The binder covers a patch of strands and neighboring loops on the bacterial small ribosomal subunit protein uS8, where hydrophobic side chains lie among polar ones. It is a 116-residue nanobody, numbered sequentially and not by an antibody scheme. All structures and outcomes here are computed, with a model scoring each interface, and none is measured.

Target sequence: MNTDPIADFLTRVRNASSARKKVVEIPASNTKKAMTKILFEKGYISNYKFEEDDKQGVIKIALKYNPSTKTPAITKLQRISSPGLRKYSNSKELPRVLNGLGIAIVSTSKGVVTDKEARTQNIGGEVLCYVY

Starting nanobody: EVQLVESGGGLVQAGGSLRLSCAASGSTVSTNPVGWYRQAPGKQRVVVASILPNGRTLYSNSVKGRFTISRDNAKNTVYLQMNSLKPEDTAVYYCWLLDDNMRDYWGQGTQVTVSS

Backbone model:
């Protein structure tokens, strides 16, 4: 049993990016799908696809690399909240990751959003990870 | 140990230019976020510019269009080209690096003084 499916998601993306893979496949969940959409919208991955199977489905992620330097678009995926120690923040206390160069992904009552989106909506939540 | 050594500061007239350099050792500028902060007398240290390994940059609003951050991965060095300098740019400029453990490292700082 996977005790932290979000950490598993982040680890699979990180490992695939470090290995310079073109695509990574991850068992789906609603939270992972929402996180994938944010990574795409913020330019960290080049594309994604959700495929059905007889279980929870599969997320396919096309990883993104700088065409000149071959450097991955993702520098770091840092797990913040975990089952062993949950991390919550209100909208006013949400940190700016690298002064805005990165993002925090936050699970809120309105869904999974970025720190900027959470501040705009004046809502807080569980800080899932930092990305930069 | 991570060491950051700044150079290129000095006295310059308003409207002039300077180029700051930061040589890193004990860590790499190609794999870590790096940048420049500054601290004016009596004020807090604030970000000026930063750059990620993937090439994405951030500039404070006060320096956009005038300052350019860049790096040379082969020399393990980060640069700040400062154009159209103003007296309000007068500060100690610090090189900054964030390692894989999210630990900040700072250089000793280099003084930039812009006279009218």
């Amino acid at each position: 049993m996977n005790t932290d499916p979000i950490a598993d998601f982040l680890t699979r993306v990180r490992n695939a990016s470090s290995a310079r893979k073109k695509v990574v496949e991850i068992p789906a969940s609603n939270t992972k799908k929402a996180m994938t959409k944010i990574l795409f919208e913020k330019g960290y991955i080049s594309n994604y696809k959700f495929e059905e199977d007889d279980k929870q489905g599969v997320i396919k992620i096309a990883l993104k690399y700088n065409p000149s330097t071959k450097t991955p678009a993702i520098t770091k995926l840092q797990r913040i909240s975990s089952p062993g120690l949950r991390k919550y923040s209100n909208s006013k206390e949400l940190p700016r990751v690298l002064n805005g160069l990165g993002i925090a992904i936050v699970s809120t009552s309105k869904g999974v959003v970025t720190d900027k989106e959470a501040r705009t909506q004046n809502i807080g939540g569980e800080v899932l990870c930092y990305v930069y | 140990e991570v060491q950051l050594v700044e150079s290129g500061g000095g006295l310059v007239q308003a409207g002039g230019s300077l180029r700051l350099s930061c040589a890193a050792s004990g860590s790499t500028v190609s794999t870590n976020p790096v940048g420049w902060y500054r601290q004016a007398p009596g004020k807090q240290r604030v970000v000026v510019a930063s750059i990620l390994p993937n090439g994405r940059t951030l500039y404070s609003n006060s320096v956009k269009g005038r300052f350019t951050i860049s790096r040379d991965n082969a020399k393990n060095t980060v640069y700040l080209q400062m154009n159209s300098l103003k007296p309000e740019d007068t500060a100690v400029y610090y090189c900054w690096l964030l390692d894989d453990n999210m630990r900040d490292y700072w250089g000793q700082g280099t003084q930039v003084t812009v006279s009218s």

At the start, the nanobody's CDR1 meets target L98 and Y132. CDR2 reaches target Y44, A73, T75, N99 to L101 and Y132, while CDR3 covers target K76, Q78, L98, Y130 and Y132. Framework Y37 and V47 meet target N99. Each mutant is compared with the parent sequence, meaning the best design so far. Substitutions always refer to the binder.

## Mutant 1

What happens with S to M at position 50 and L to F at position 52, both in CDR2?

Prediction: The modelled interface deteriorates sharply. In the parent, binder S50 only grazes target L101, while L52 rests against target L101 and Y132. Both replacements are larger and may crowd this patch, but the mutant cannot be placed reliably, and neither substitution can be blamed alone.

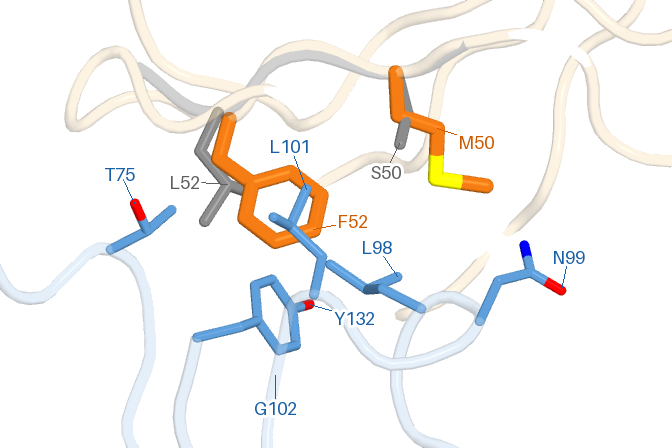
S to M at position 50 and L to F at position 52 are overlaid on the parent's pose, with old side chains gray, new ones orange and target residues, including L98, L101 and Y132, blue. Only one of the repeated predictions is pictured each time, with dashes for its possible hydrogen bonds; only those that persist from model to model count as bonds in the text.

## Mutant 2

How does L to F at position 58, in CDR2, fare?

Prediction: Predicted affinity is lower. Binder L58 lies along target N99, G100 and L101. Phenylalanine keeps the hydrophobic character but is flatter and larger, and may not settle among its present neighbors. The pose is uncertain, so the cause is too.

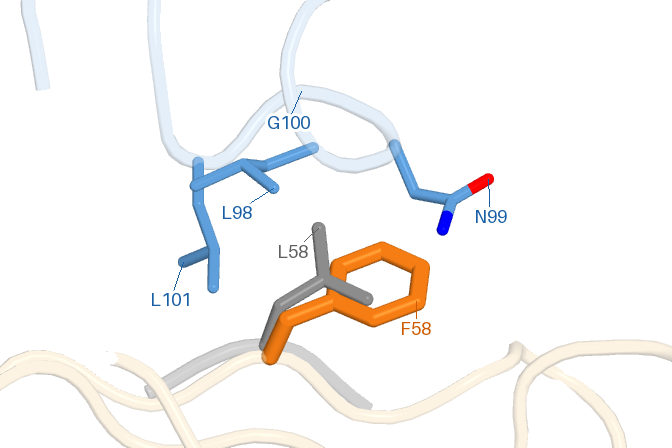
L to F at position 58 is shown near target L98, N99, G100 and L101.

## Mutant 3

What follows from P to I at position 33, in CDR1, with L to G at position 58?

Prediction: This mutant is far inferior by the score and has no dependable pose. Binder P33 normally sits against target L98 and Y132. Isoleucine changes that shape, while glycine removes the side chain covering target N99 to L101. Either could account for the loss.

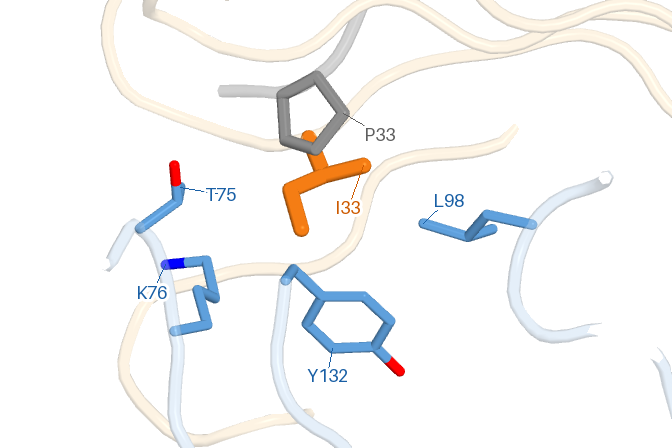
P to I at position 33 is shown with target T75, K76, L98 and Y132.

## Mutant 4

What does P to N at position 53, in CDR2, do?

Prediction: The substitution is predicted to be very harmful. Binder P53 contacts target T75, and its ring restricts the backbone. Asparagine is more polar and flexible, so it may lose both the contact and the loop's shape, although the model cannot place the mutant with confidence.

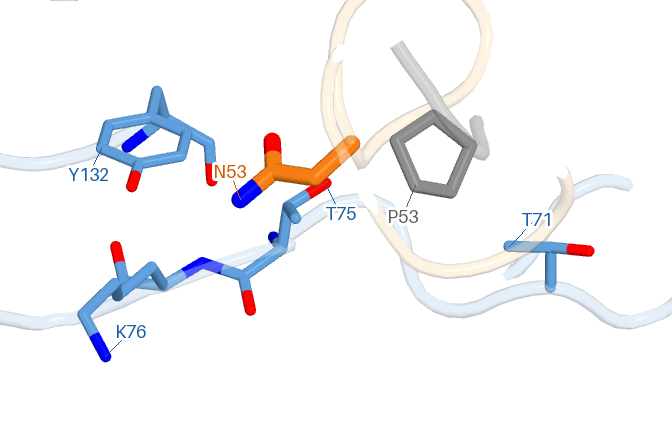
P to N at position 53 is overlaid on the parent's pose near target T71, T75, K76 and Y132.

## Mutant 5

What is the effect of R to K at position 103, in CDR3?

Prediction: The score is essentially unchanged. Neither side chain makes a lasting contact with the target, and both are positively charged, which plausibly makes the exchange harmless. The parent sequence is kept.

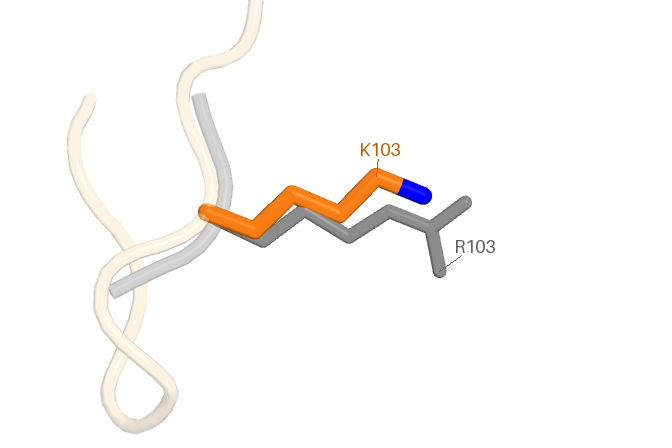
R to K at position 103 is shown with no target residue close enough to draw.

## Mutant 6

How does the model respond to L to P at position 58?

Prediction: Predicted affinity is much lower, and the binding position is unresolved. Proline lacks leucine's reach toward target N99 to L101. It also removes a backbone hydrogen-bond donor and may distort the end of CDR2.

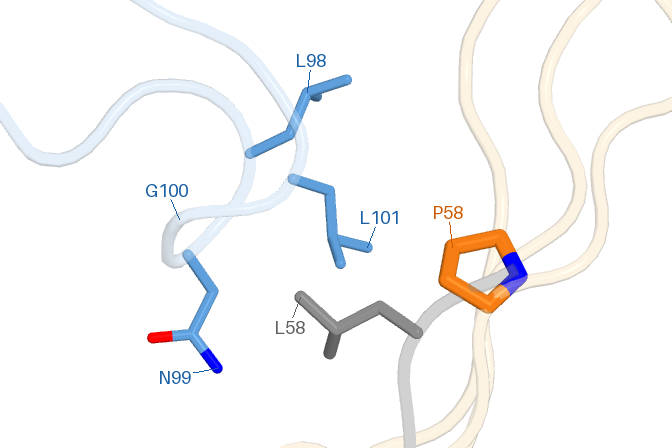
L to P at position 58 is shown beside target L98 through L101.

## Mutant 7

What if P to T at position 33 accompanies L to P at position 58?

Prediction: The modelled interface deteriorates severely, leaving no trustworthy pose. Threonine brings a hydroxyl to where binder P33 meets target L98 and Y132. However, proline at 58 causes a large drop by itself, so this mutant says little about threonine.

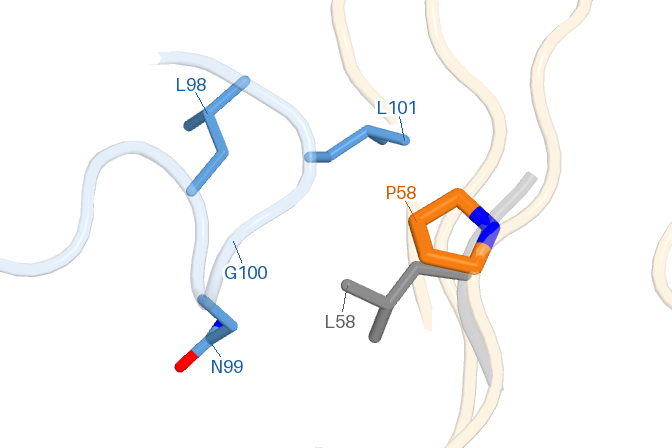
L to P at position 58 is overlaid on the parent's pose next to target L98 through L101.

## Mutant 8

What comes of T to S at position 28, in CDR1, plus L to A at position 58?

Prediction: By the score, the pair is greatly inferior. Binder T28 has no persistent target contact, whereas alanine removes most of the side chain lying against target N99 to L101. That makes position 58 the likelier cause, but the substitutions are not separated and the pose is unreliable.

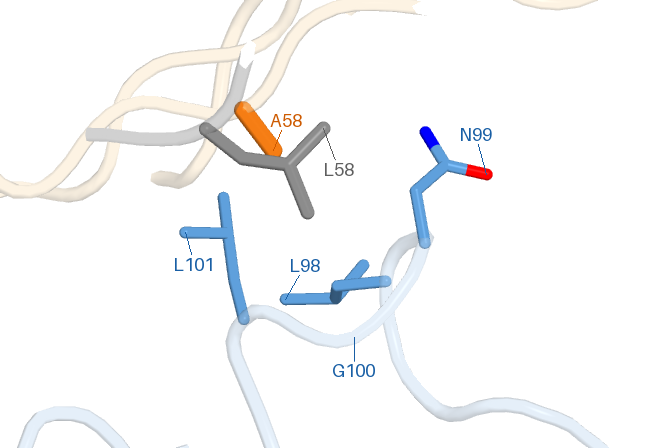
L to A at position 58 is shown facing target L98, N99, G100 and L101.

## Mutant 9

How do L to Y at position 52 and N to L at position 54 fare in CDR2?

Prediction: Together they are predicted to be highly harmful. Tyrosine puts a bulky ring where binder L52 meets target L101 and Y132. Binder N54 touches target A73 and hydrogen-bonds to its backbone, which a leucine side chain cannot do. Without a settled pose, the two effects cannot be told apart.

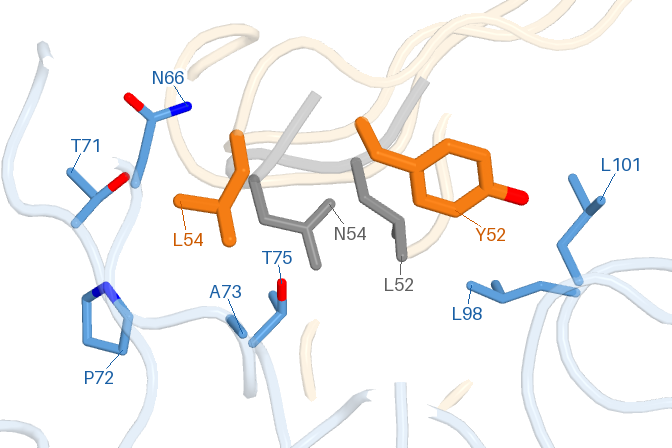
L to Y at position 52 and N to L at position 54 are shown with target N66, P72, A73, T75 and L101.

## Mutant 10

What happens with L to M at position 98, in CDR3?

Prediction: Predicted affinity is lower than the parent's. Binder L98 leans on target Y132. Methionine is also hydrophobic, but unbranched and more flexible, so it may fit the tyrosine less snugly. The mutant's placement is doubtful.

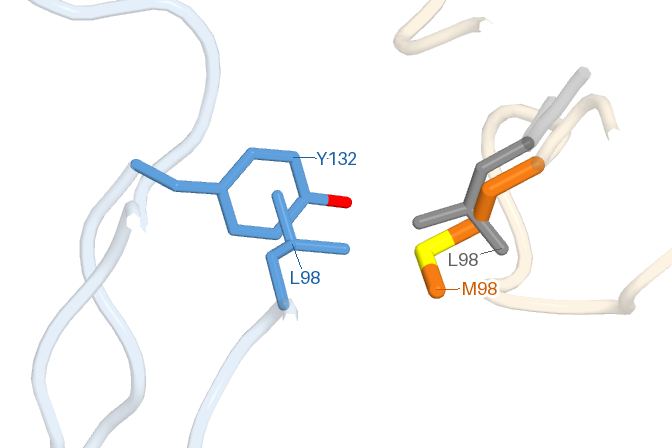
L to M at binder position 98 is shown near target L98 and Y132.

## Mutant 11

What is the result of L to R at position 52 with M to L at position 102, in CDR3?

Prediction: The modelled interface deteriorates greatly, and no convincing pose emerges. Arginine brings a charge to the nonpolar contact with target L101 and Y132. Leucine has less reach than binder M102, which spans target K76, Q78 and Y130. Either change might be responsible.

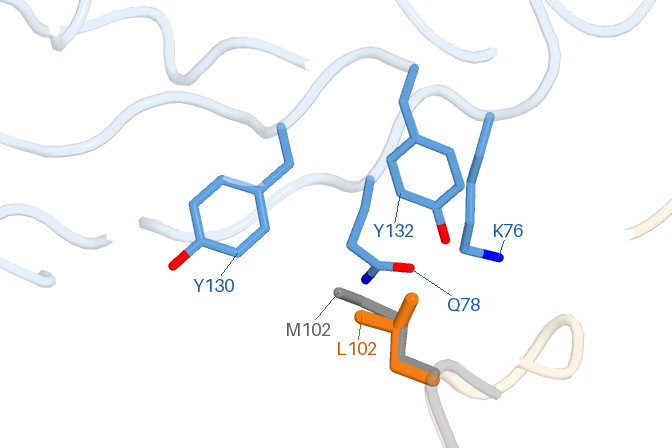
M to L at position 102 is overlaid on the parent's pose beside target K76, Q78, Y130 and Y132.

## Mutant 12

What do N to Y at position 54 and T to I at position 57 do in CDR2?

Prediction: The modelled interface improves. Binder Y54 gives up asparagine's hydrogen bond to target A73 but still touches that residue, and now also lies against target Y65, N66 and P72. Its backbone hydrogen-bonds to target N66. Binder I57, like the threonine before it, only brushes target L101.

Nearby, binder R56 trades its hydrogen bonds with target Y44 and the L101 backbone for one with the A73 backbone, and now rests against Y44. Binder L58 loses contact with target G100. The broad tyrosine ring covering more loop surface is a plausible source of the gain, though it is not tested alone. Both substitutions enter the parent sequence.

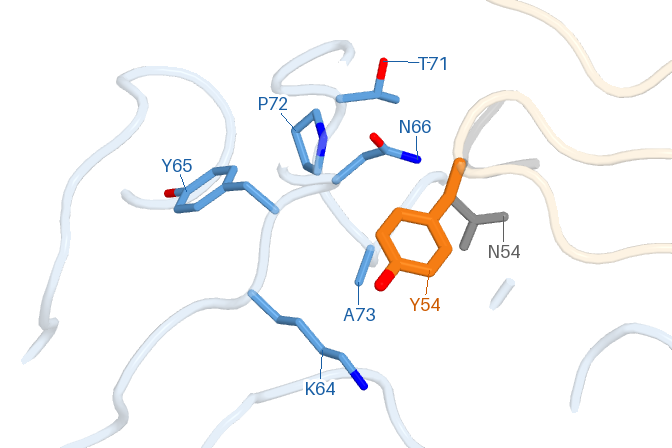
N to Y at position 54 is shown among target K64, Y65, N66, T71, P72 and A73.

## Mutant 13

What follows from R to I at position 56, in CDR2, and D to E at position 100, in CDR3?

Prediction: Predicted affinity is far lower, with the pose in doubt. Binder R56 contacts target Y44 and L101 and hydrogen-bonds to the A73 backbone, a bond that isoleucine's side chain cannot supply. Binder D100 bonds to target K76 through its backbone, which glutamate could in principle preserve. Losing arginine is the more obvious suspect, but it is not isolated.

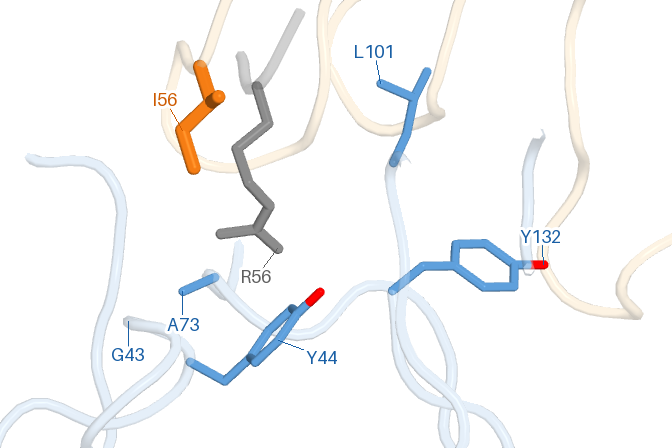
R to I at position 56 is shown with target Y44, A73, L101 and Y132.

## Mutant 14

How does L to I at position 58 combine with L to Y at position 98?

Prediction: The mutant is inferior by the score, by a wide margin. Isoleucine moves the branch point of the side chain facing target N99 and L101, and tyrosine adds bulk against target Y132. Either could spoil the fit, and the model offers no firm pose to decide between them.

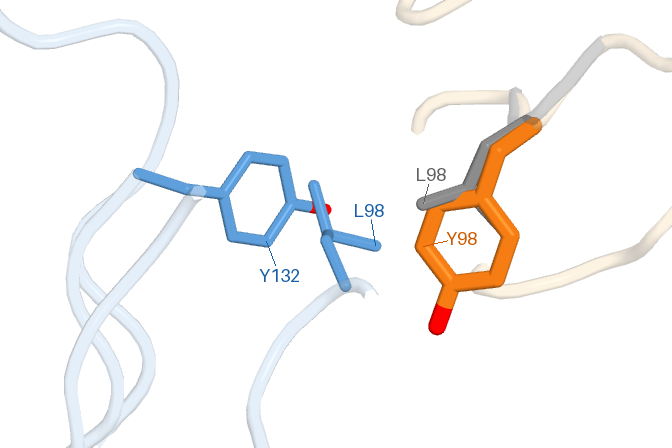
L to Y at binder position 98 is overlaid on the parent's pose near target L98 and Y132.

## Mutant 15

What happens when S to K at position 50 is paired with L to F at position 58?

Prediction: Predicted affinity is higher. Where binder S50 only grazes target L101, the longer K50 reaches target N99 and forms a hydrogen bond, while framework Y37 loses its own bond to N99. Binder F58 keeps leucine's contacts with target N99 and L101.

Phenylalanine at 58 is predicted to be harmful on its own in mutant 2, so its effect may depend on its neighbors. Lysine may accommodate it or outweigh its cost, and the parent now also carries Y54 and I57. Both new substitutions are carried forward.

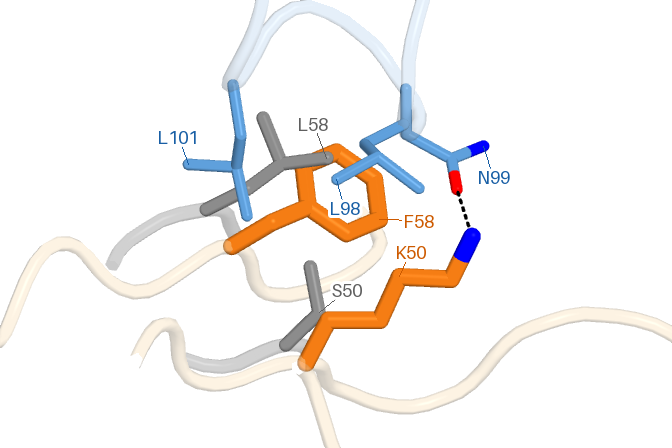
S to K at position 50 and L to F at position 58 are shown with target L98, N99 and L101.

## Mutant 16

What comes of P to R at position 33 and F to D at position 58?

Prediction: A steep deterioration of the modelled interface follows, and the binder's placement becomes uncertain. Both substitutions put a charge on a largely nonpolar contact, arginine by target L98 and Y132 and aspartate by target N99 and L101. Burying either may be costly.

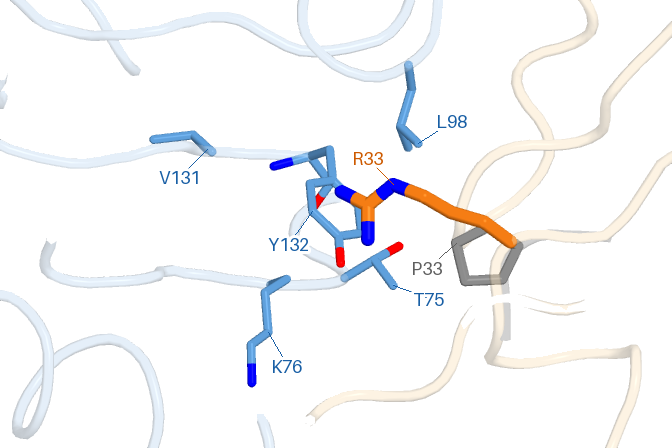
P to R at position 33 is overlaid on the parent's pose near target T75, K76, L98 and Y132.

## Mutant 17

What does D to A at position 104, in CDR3, do?

Prediction: The mutant is superior by the score. Neither aspartate nor alanine touches the target consistently, so the contacts do not explain the gain. Removing a negative charge might act indirectly, perhaps on the shape of CDR3. Binder A104 joins the parent sequence.

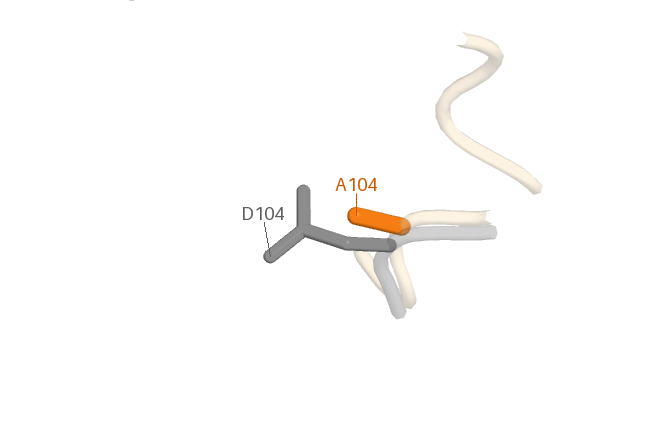
D to A at position 104 is shown with no target residue near enough to draw.

## Mutant 18

What is the effect of P to T at position 53?

Prediction: It is predicted to be strongly harmful, with no secure pose. Like asparagine, threonine replaces the rigid ring that meets target T75 with a polar side chain. The two results suggest that proline's shape or its backbone restraint matters here. The parent sequence stands.

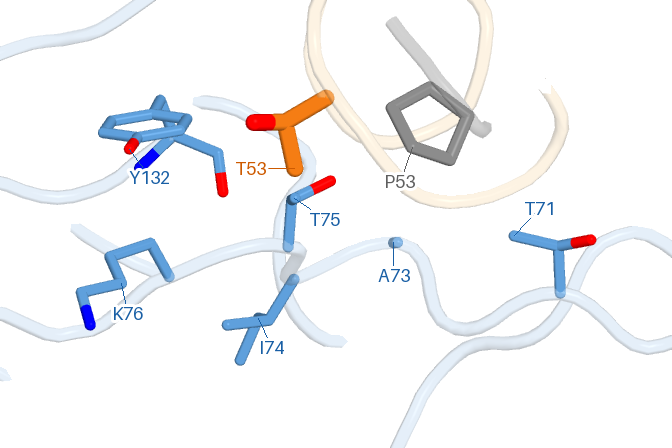
P to T at position 53 is overlaid on the parent's pose near target A73, T75, K76 and Y132.

## What does this target want from a binder?

The best design overall is mutant 17, which carries K50, Y54, I57, F58 and A104. It is far superior to the start by the score, and its interface is modelled with confidence.

Final nanobody: EVQLVESGGGLVQAGGSLRLSCAASGSTVSTNPVGWYRQAPGKQRVVVAKILPYGRIFYSNSVKGRFTISRDNAKNTVYLQMNSLKPEDTAVYYCWLLDDNMRAYWGQGTQVTVSS

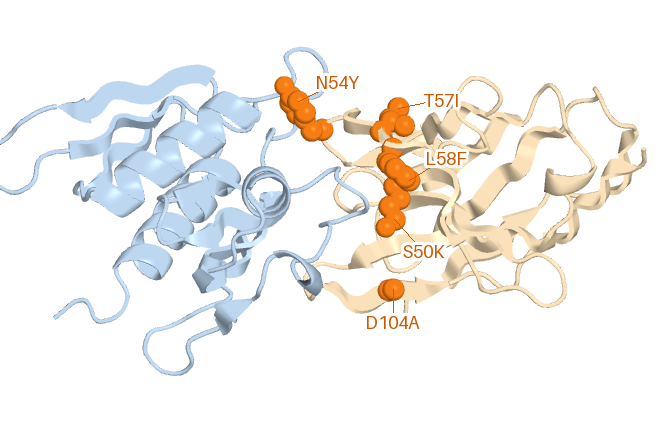
The whole final complex is shown with the target pale blue, the binder pale orange and the side chains that differ from the start as orange spheres.

The predictions favor a closely fitted hydrophobic center around target L98, L101 and Y132, supplied by binder P33, L52, W96 and L98. Binder P53 against target T75 and leucine at binder position 98 have the most direct support, since single substitutions there lower predicted affinity. The evidence for P33 and L52 comes only from paired changes, and W96 is untested.

Around that center, the predictions favor an aromatic Y54 against target Y65, N66, P72 and A73, and a long hydrogen-bond donor, K50, reaching target N99. Position 58 appears to need a sizeable hydrophobic side chain over target N99 and L101, either leucine or, in the later sequence with K50, phenylalanine. Binder R56 holds target Y44 and the A73 backbone, while the D100 backbone bonds to target K76 and M102 spans target K76, Q78 and Y130. Away from the contacts, alanine is favored over aspartate at 104 for unexplained reasons.

The predictions argue against replacing P53 with a polar residue and against proline at 58. More tentatively, because these changes come in pairs, they disfavor tiny or acidic residues at 58, aromatic rings at 52 or 98, and arginine at 33 or 52.